Nanobody design against a cupin type-2 domain-containing protein

The target is a cupin type-2 domain-containing protein from Pseudomonadota.

Target sequence: MLTEFSRPFRPIELSPETLAFFSLPALAEGLKREDEYLRSGVSAITLARDEHVTLVLVALRKGAVMREHRAPSAASVVVLSGRVDFTGGDGASATLEPGSLACFSADVAHAVEAREDAVYLVNIGGRSRPSAAAPADSTPQ

Starting nanobody, numbered sequentially along the chain: QVQLQESGGGLVQPGGSLRLSCAASGTSEFSDYGGWYRQAPGKERELVASIFDPELAYYAESVEGRFTISRDNVKNTLYLQMNSLKPEDTAMYYCRDQDDGSWGQGTQVTVSS

Predicted starting complex, target first:
């Protein structure tokens, strides 16, 4: 069943018993209806995560800029709608259209500017937050 | 609903620095999506910076290059490092959990000589 958009949006914790399904266009429409998107130009949700991956959906209004110091792990950005300029810390840049992808290693500085209302998916290697299931004193595998 | 408490405000001279902290307390967890807002006297509250786990950050143009938002997920705390402060940065600063809409009570930042 497809995951529905609602706030608070709790990321799906993936496991060997879990398959998670999303309609990214439907979730993006939810993001674009939020007051924060309308007022500030940015809205986002973490879709799912485990020890090896974190997936984030981002909506930007035209002219909004996502400045990011560095990703903690290798990552990719794929544009789903609209157009964005992706700029790296070394000055390399590209305009990304729907279906375009940027990939980068951990600790590469980058920024994203929306040339029009845009939606993109970020896939990041690794978990961004400690697992709620792990005990404080041990973490057997 | 997350309970948020800001700290770290104060009086500072132009060109100085401050680091604001926002701790989530009680049984609440800060979501992946946090932000800092400010409200100067007679003005509307405005977004200053937001961060989405894993450290995707948005900044208002007026603070870009001078402010850095960050998060410590172990301490459940959101930070705003403010450098090169200007009198125009004088405001009450609020943190917010952007996911559930909770606000902190605010911490005052005053930049004057």
């Amino acid at each position: 069943m497809l995951t529905e958009f609602s706030r608070p949006f709790r990321p799906i914790e993936l496991s060997p018993e879990t398959l998670a399904f999303f309609s990214l266009p439907a979730l993006a429409e939810g993001l674009k209806r939020e007051d924060e998107y309308l007022r500030s130009g940015v809205s986002a949700i973490t879709l799912a995560r485990d020890e090896h991956v974190t997936l984030v959906l981002v909506a930007l209004r035209k002219g909004a800029v996502m400045r990011e110091h560095r990703a903690p792990s290798a990552a990719s950005v794929v544009v789903l709608s609209g157009r964005v300029d992706f700029t790296g810390g070394d000055g390399a840049s590209a305009t990304l259209e729907p279906g375009s992808l940027a990939c980068f290693s951990a600790d590469v500085a980058h920024a994203v500017e929306a040339r029009e209302d845009a939606v993109y998916l970020v896939n990041i290697g690794g978990r961004s937050r400690p697992s709620a299931a792990a005990p404080a004193d041990s973490t057997p595998q | 609903q997350v309970q948020l408490q800001e700290s770290g405000g104060g009086l500072v001279q132009p060109g100085g620095s401050l680091r604001l902290s926002c701790a989530a307390s009680g049984t609440s967890e800060f979501s992946d999506y946090g932000g800092w807002y400010r409200q100067a006297p007679g003005k509307e509250r405005e977004l200053v910076a937001s961060i989405f786990d894993p450290e995707l950050a948005y900044y208002a143009e007026s603070v870009e290059g001078r402010f850095t938002i960050s998060r410590d997920n172990v301490k459940n705390t959101l930070y705003l490092q403010m450098n090169s402060l200007k009198p125009e940065d004088t405001a009450m600063y609020y943190c917010r959990d952007q996911d559930d809409g909770s606000w902190g009570q605010g911490t005052q930042v005053t930049v004057s000589s």

All structures and outcomes are computed rather than measured, with each effect resting on a score for the predicted interface.

Round 1. Asp32Leu replaces a CDR1 aspartate that forms salt bridges with the target's Arg49 and Arg129. The variant is far inferior by the score, and the starting nanobody remains the working design. No reliable pose emerges. Leucine is similar in size but cannot pair with arginine, so the lost charge and polarity are the likely cause.

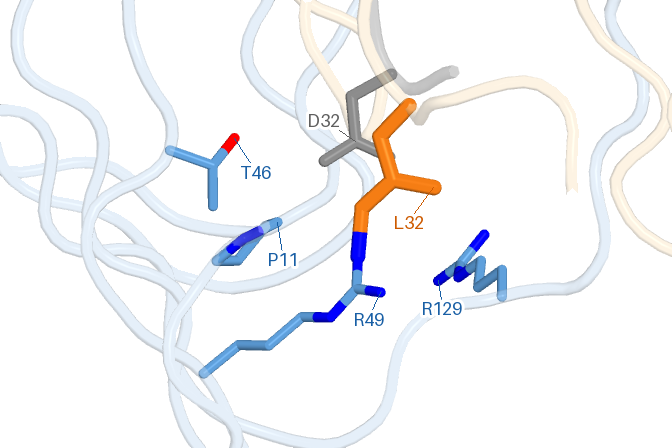
Asp32Leu near the target's Thr46, Arg49 and Arg129, with the old side chain gray, the new one orange and target residues blue. Only one of the repeated predictions is pictured each time, with dashes for its possible hydrogen bonds; the text counts only contacts that most of the models share.

Round 2. Phe52Val changes a CDR2 residue that rests against the target's Ala44. The score rates it superior, and Val52 enters the working design. Valine keeps Ala44 and also reaches the target's Val56, while binder Tyr33 gains a hydrogen bond to the Ala44 backbone. Some contacts drop out, including those of binder Phe30 and Asp32 with the target's Arg129. A compact side chain probably lets the loop settle better against these small hydrophobic strand residues.

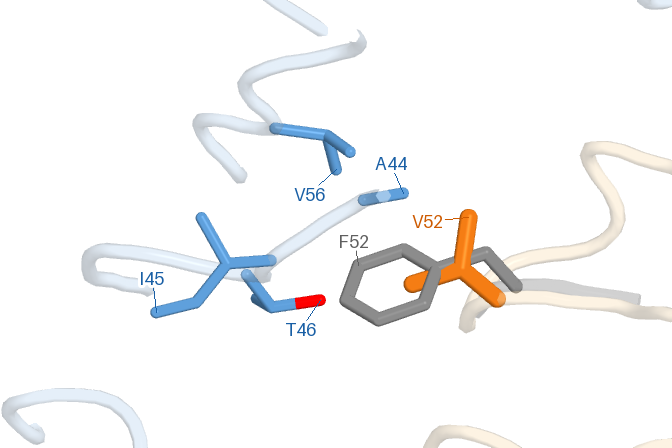
Phe52Val beside the target's Ala44, Thr46 and Val56.

Round 3. Asp53Ala + Glu55Gln + Leu56Pro alters CDR2, where Asp53 pairs with the target's Arg49, Glu55 grazes Arg67, Glu68 and Arg70, and Leu56 lies against Val56, Met66, Glu68 and Val122. By the score the result is far inferior, and it is dropped. The pose shifts, the Arg49 pairing disappears, and Pro56 meets the target's His69 instead of leucine's partners. Binder Ala57 also loses its backbone hydrogen bond to the target's Arg67. Lost charge, lost packing and proline's backbone constraint could each contribute.

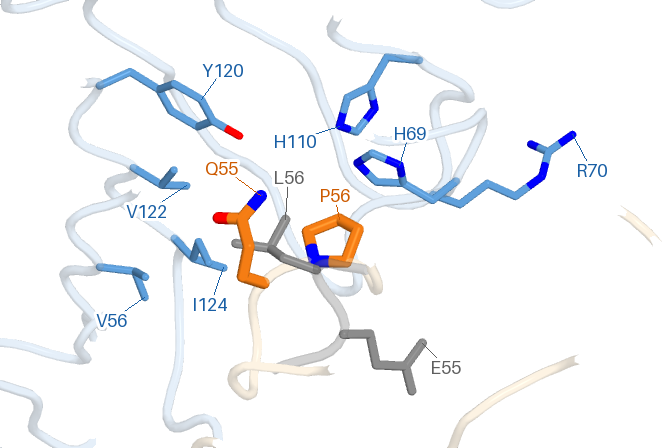
Leu56Pro and Glu55Gln with the target's Val56, His69, Arg70 and Val122.

Round 4. Tyr33Phe + Tyr58His + Tyr59Val replaces tyrosines in CDR1 and CDR2. Tyr33 touches the target's Arg7, Ser43 and Ala44, hydrogen-bonding to the Ala44 backbone. Tyr58 sits on Val42 and bonds to the Ser40 backbone, and Tyr59 leans on Arg67. This combination scores as superior, and all three swaps join the working design. Phe33 retains Ser43, His58 keeps Val42 while bonding to the Val65 backbone, and Val59 has no lasting contact. Binder Asp32 gains a hydrogen bond to the target's Thr46, and binder Gln98 one to its Glu36. The new polar contacts may outweigh those lost, but no single swap can be credited.

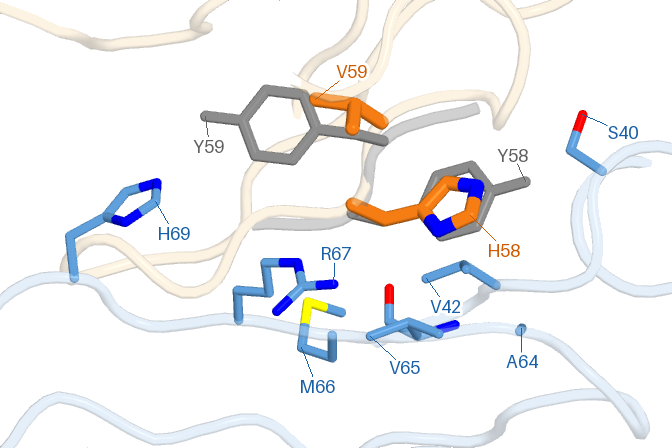
Tyr58His and Tyr59Val near the target's Ser40, Val42, Val65 and Arg67.

Round 5. Ser50Asp + Pro54Phe + Ala57Trp falls in CDR2. Ser50 only brushes the target's Val42, Pro54 nestles against Pro72, Ile124 and Ser128, and Ala57 bonds backbone to backbone with Arg67. The score is far inferior, so the working design stands. The nanobody adopts a different pose, with Trp57 on the target's Val122 and Ile124 and neither Asp50 nor Phe54 holding a contact. The large rings may not fit the original arrangement, though the added charge could also matter.

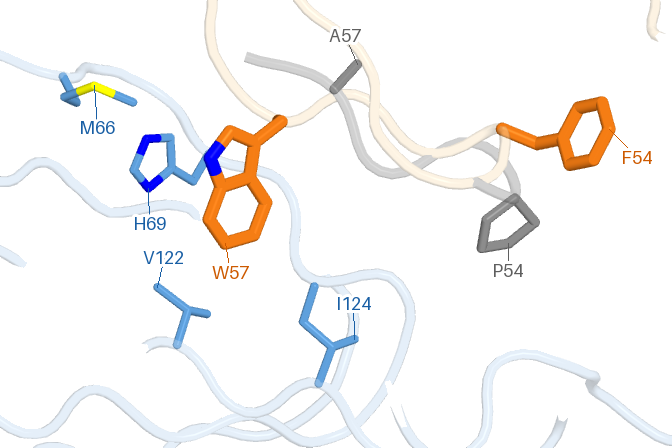
Ala57Trp and Pro54Phe with the target's Met66, Val122 and Ile124, the earlier binder overlaid on the variant's pose.

Round 6. Phe30Tyr + Ser31Gly + Arg96Thr spans CDR1 and CDR3. In the working design, Phe30's backbone again bonds to the target's Arg129, Ser31 lightly touches that arginine, and Arg96 forms a salt bridge with Glu36. The set proves far inferior by the score and is discarded. The model finds no dependable pose. Losing the salt bridge is one plausible cause, and a looser CDR1 with glycine is another.

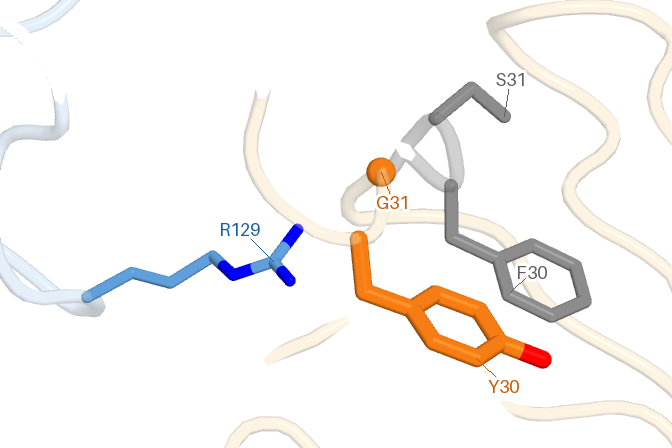
Phe30Tyr and Ser31Gly beside the target's Arg129.

Round 7. Phe30Leu + Ser31Tyr + Asp99Leu changes the same CDR1 pair next to the target's Arg129, along with a CDR3 aspartate. Asp99 pairs with the target's Arg7, rests on Pro8 and hydrogen-bonds to the Phe9 backbone. A far inferior score rules the variant out. Its placement is uncertain, so new contacts cannot be read. Leucine can make neither of Asp99's polar interactions, but the CDR1 swaps may share the blame.

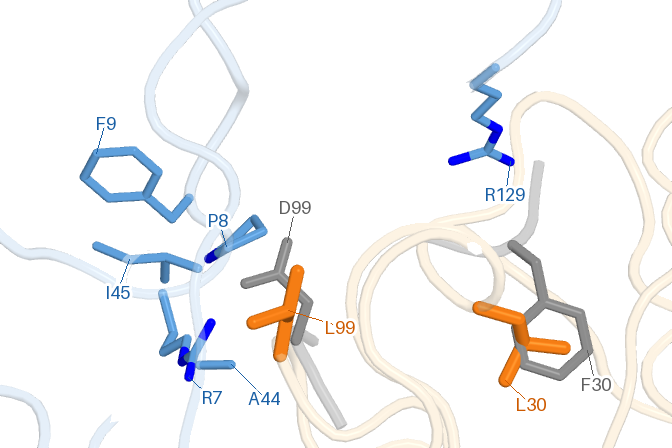
Asp99Leu and Phe30Leu with the target's Arg7, Pro8, Phe9 and Arg129, the variant overlaid on the earlier design's pose.

Round 8. Asp32Asn swaps an acid for its amide at a position that now bonds to the target's Thr46 and forms salt bridges with both Arg49 and Arg129. The score puts it far below the working design, which keeps Asp32. Asparagine still touches Thr46 and hydrogen-bonds to Arg49, but the salt bridges and the Thr46 bond are gone. Taken with round 1, this suggests that the site needs negative charge, and that matching shape and polarity is not enough.

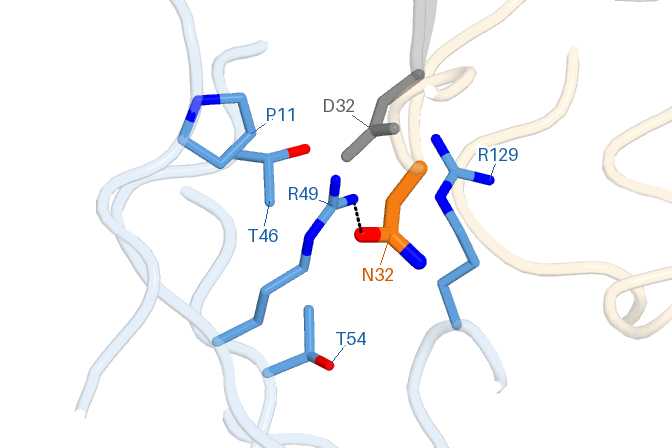
Asp32Asn among the target's Thr46, Arg49 and Arg129.

Round 9. Pro54Tyr + His58Tyr + Asp99Trp places large aromatics in CDR2 and CDR3. Pro54 contacts the target's Pro72, Ile124 and Ser128, His58 holds Val42 and the Val65 backbone, and Asp99 engages Arg7 through Phe9. This variant is far inferior by the score and is not kept. No trustworthy pose is predicted. Earlier designs accommodated Tyr58, so crowding at position 54 or lost charge at 99 seems likelier, though neither is isolated here.

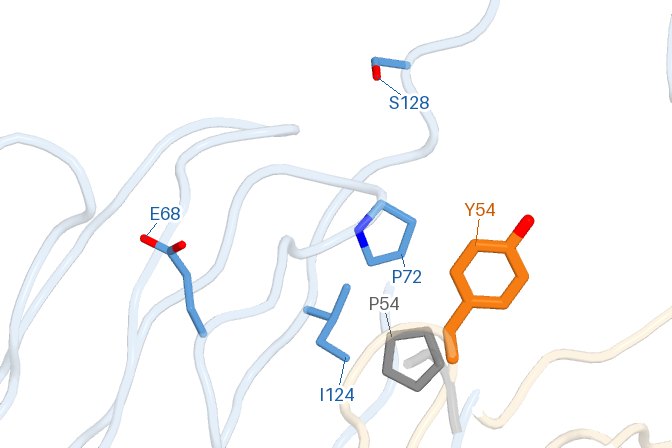
Pro54Tyr near the target's Pro72, Ile124 and Ser128.

Round 10. Phe30Trp + Phe33Met + Asp99Glu changes the residues that touch the target's Arg129, its Ser43, and its Arg7 through Phe9, respectively. The score marks the combination far inferior, leaving the working design as it is. Trp30 makes no stable contact, Met33 moves onto the target's Ala44, and binder Gln98 loses its bond to the target's Glu36. Glu99 preserves both the salt bridge and the backbone bond, so the contacts point more toward the CDR1 swaps, without clearing the longer acid.

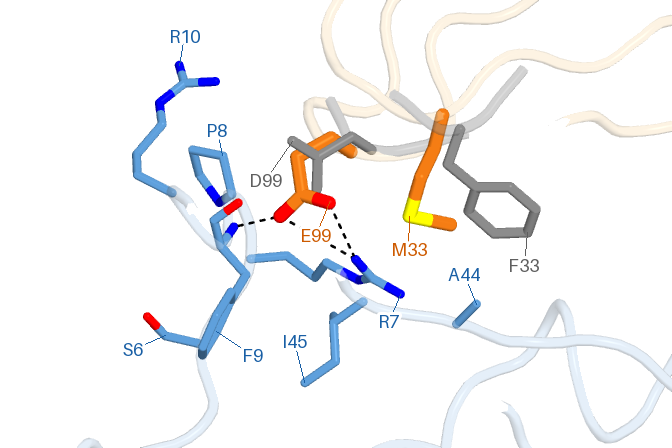
Asp99Glu and Phe33Met with the target's Arg7, Pro8, Phe9 and Ala44.

Round 11. His58Trp enlarges the CDR2 ring that lies on the target's Val42 and bonds to its Val65 backbone. The outcome is far inferior by the score, and His58 stays. Tryptophan gives up both contacts for packing against the target's Val58 and Met66, and the backbone bond between binder Ala57 and target Arg67 is lost. Histidine and tyrosine both fit on Val42, so the fused ring is probably too bulky and displaces the neighboring backbone.

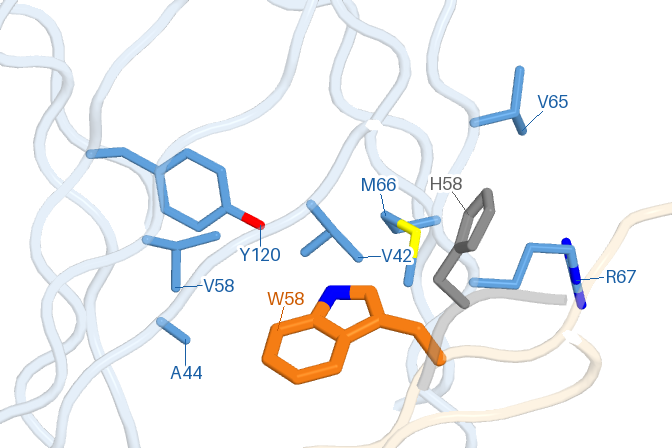
His58Trp among the target's Val42, Val58, Val65, Met66 and Arg67.

Round 12. Ser50Leu puts a larger, hydrophobic side chain at a CDR2 position that just skims the target's Val42. The score is essentially unchanged, and the working design retains Ser50. Leucine packs against the target's Glu36 and Val42, and binder Asn73 gains a bond to the target's Ser128 backbone. There appears to be room here, but the contacts do not explain why filling it brings no gain.

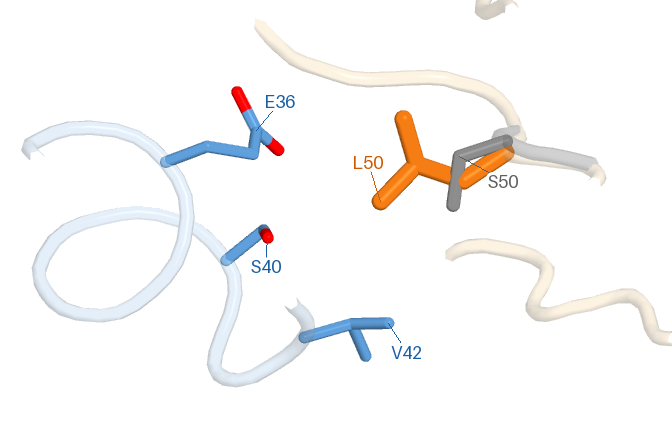
Ser50Leu beside the target's Glu36, Ser40 and Val42.

Round 13. Phe33Val removes the CDR1 ring that rests on the target's Ser43. By the score this is far inferior, so Phe33 remains. Valine makes only glancing contact with the target's Ala44 and Thr46, and the pose shifts. Binder Asp32 loses its bond to Thr46, while binder Pro54 and Leu56 leave the target's Ile124 and Met66, respectively. An aromatic ring, whether tyrosine or phenylalanine, may act as a spacer that positions both loops.

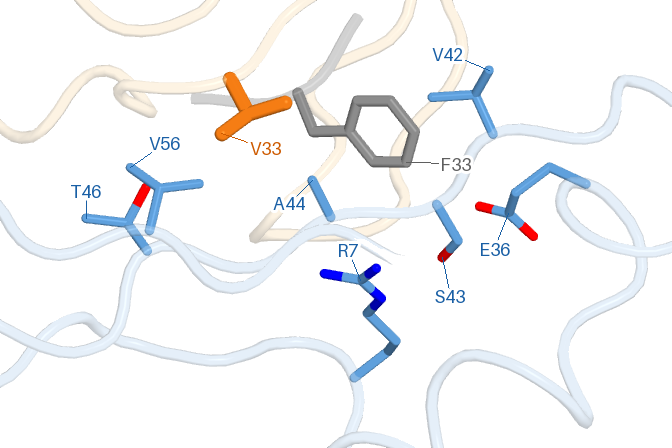
Phe33Val near the target's Ser43, Ala44 and Thr46.

Round 14. Arg96Ile replaces the CDR3 arginine that pairs with the target's Glu36. It scores as far inferior and is set aside. Isoleucine finds no consistent partner, and added packing by binder Gln98 on Glu36 does not compensate. This helix glutamate likely needs a long, positively charged partner, which would also fit the threonine variant in round 6.

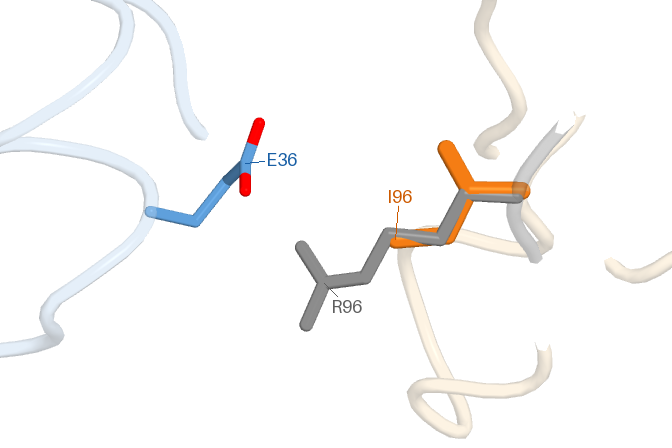
Arg96Ile beside the target's Glu36.

Round 15. Asp99Met changes only the CDR3 aspartate that holds the target's Arg7, Pro8 and Phe9 backbone. The score finds it far inferior, and the working design is unaltered. The prediction settles on no credible pose. Like leucine and tryptophan before it, methionine lacks a carboxylate, whereas the glutamate variant kept these contacts. An acid therefore seems to anchor this target loop.

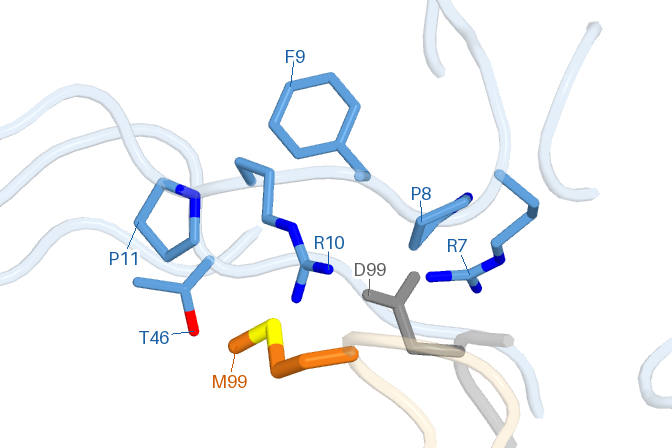
Asp99Met near the target's Arg7, Pro8 and Phe9.

The best design overall is the one from round 4, carrying Tyr33Phe + Phe52Val + Tyr58His + Tyr59Val. It is far superior to the start by the score, and its interface is predicted with confidence.

Final sequence: QVQLQESGGGLVQPGGSLRLSCAASGTSEFSDFGGWYRQAPGKERELVASIVDPELAHVAESVEGRFTISRDNVKNTLYLQMNSLKPEDTAMYYCRDQDDGSWGQGTQVTVSS

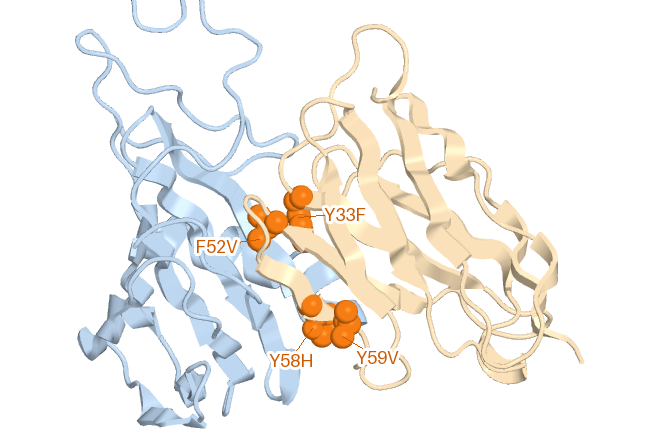
The final complex, with the target pale blue, the binder pale orange and side chains that differ from the start shown as orange spheres.

The predictions favor complementary charges at separate sites on this target: binder Asp32 against the target's Arg49 and Arg129, binder Asp99 against its Arg7 and Phe9 backbone, and binder Arg96 against its Glu36. Binder Asp53 also pairs with the target's Arg49, though it is never tested alone.

For packing, they favor an aromatic at binder position 33 over the target's Ser43, and a compact valine at 52 against its Ala44 and Val56. At 58 they favor a modest ring such as histidine, which can rest on the target's Val42 and bond to nearby backbone. On weaker evidence from combined swaps, binder Pro54, Leu56 and Ala57 are worth keeping, along with Ala57's backbone bond to the target's Arg67. Position 50 accepts leucine without benefit.

The changes to avoid are neutralizing binder positions 32, 96 or 99, shrinking 33 to valine, and placing tryptophan at 58. Large rings at 54 or 57 are also suspect.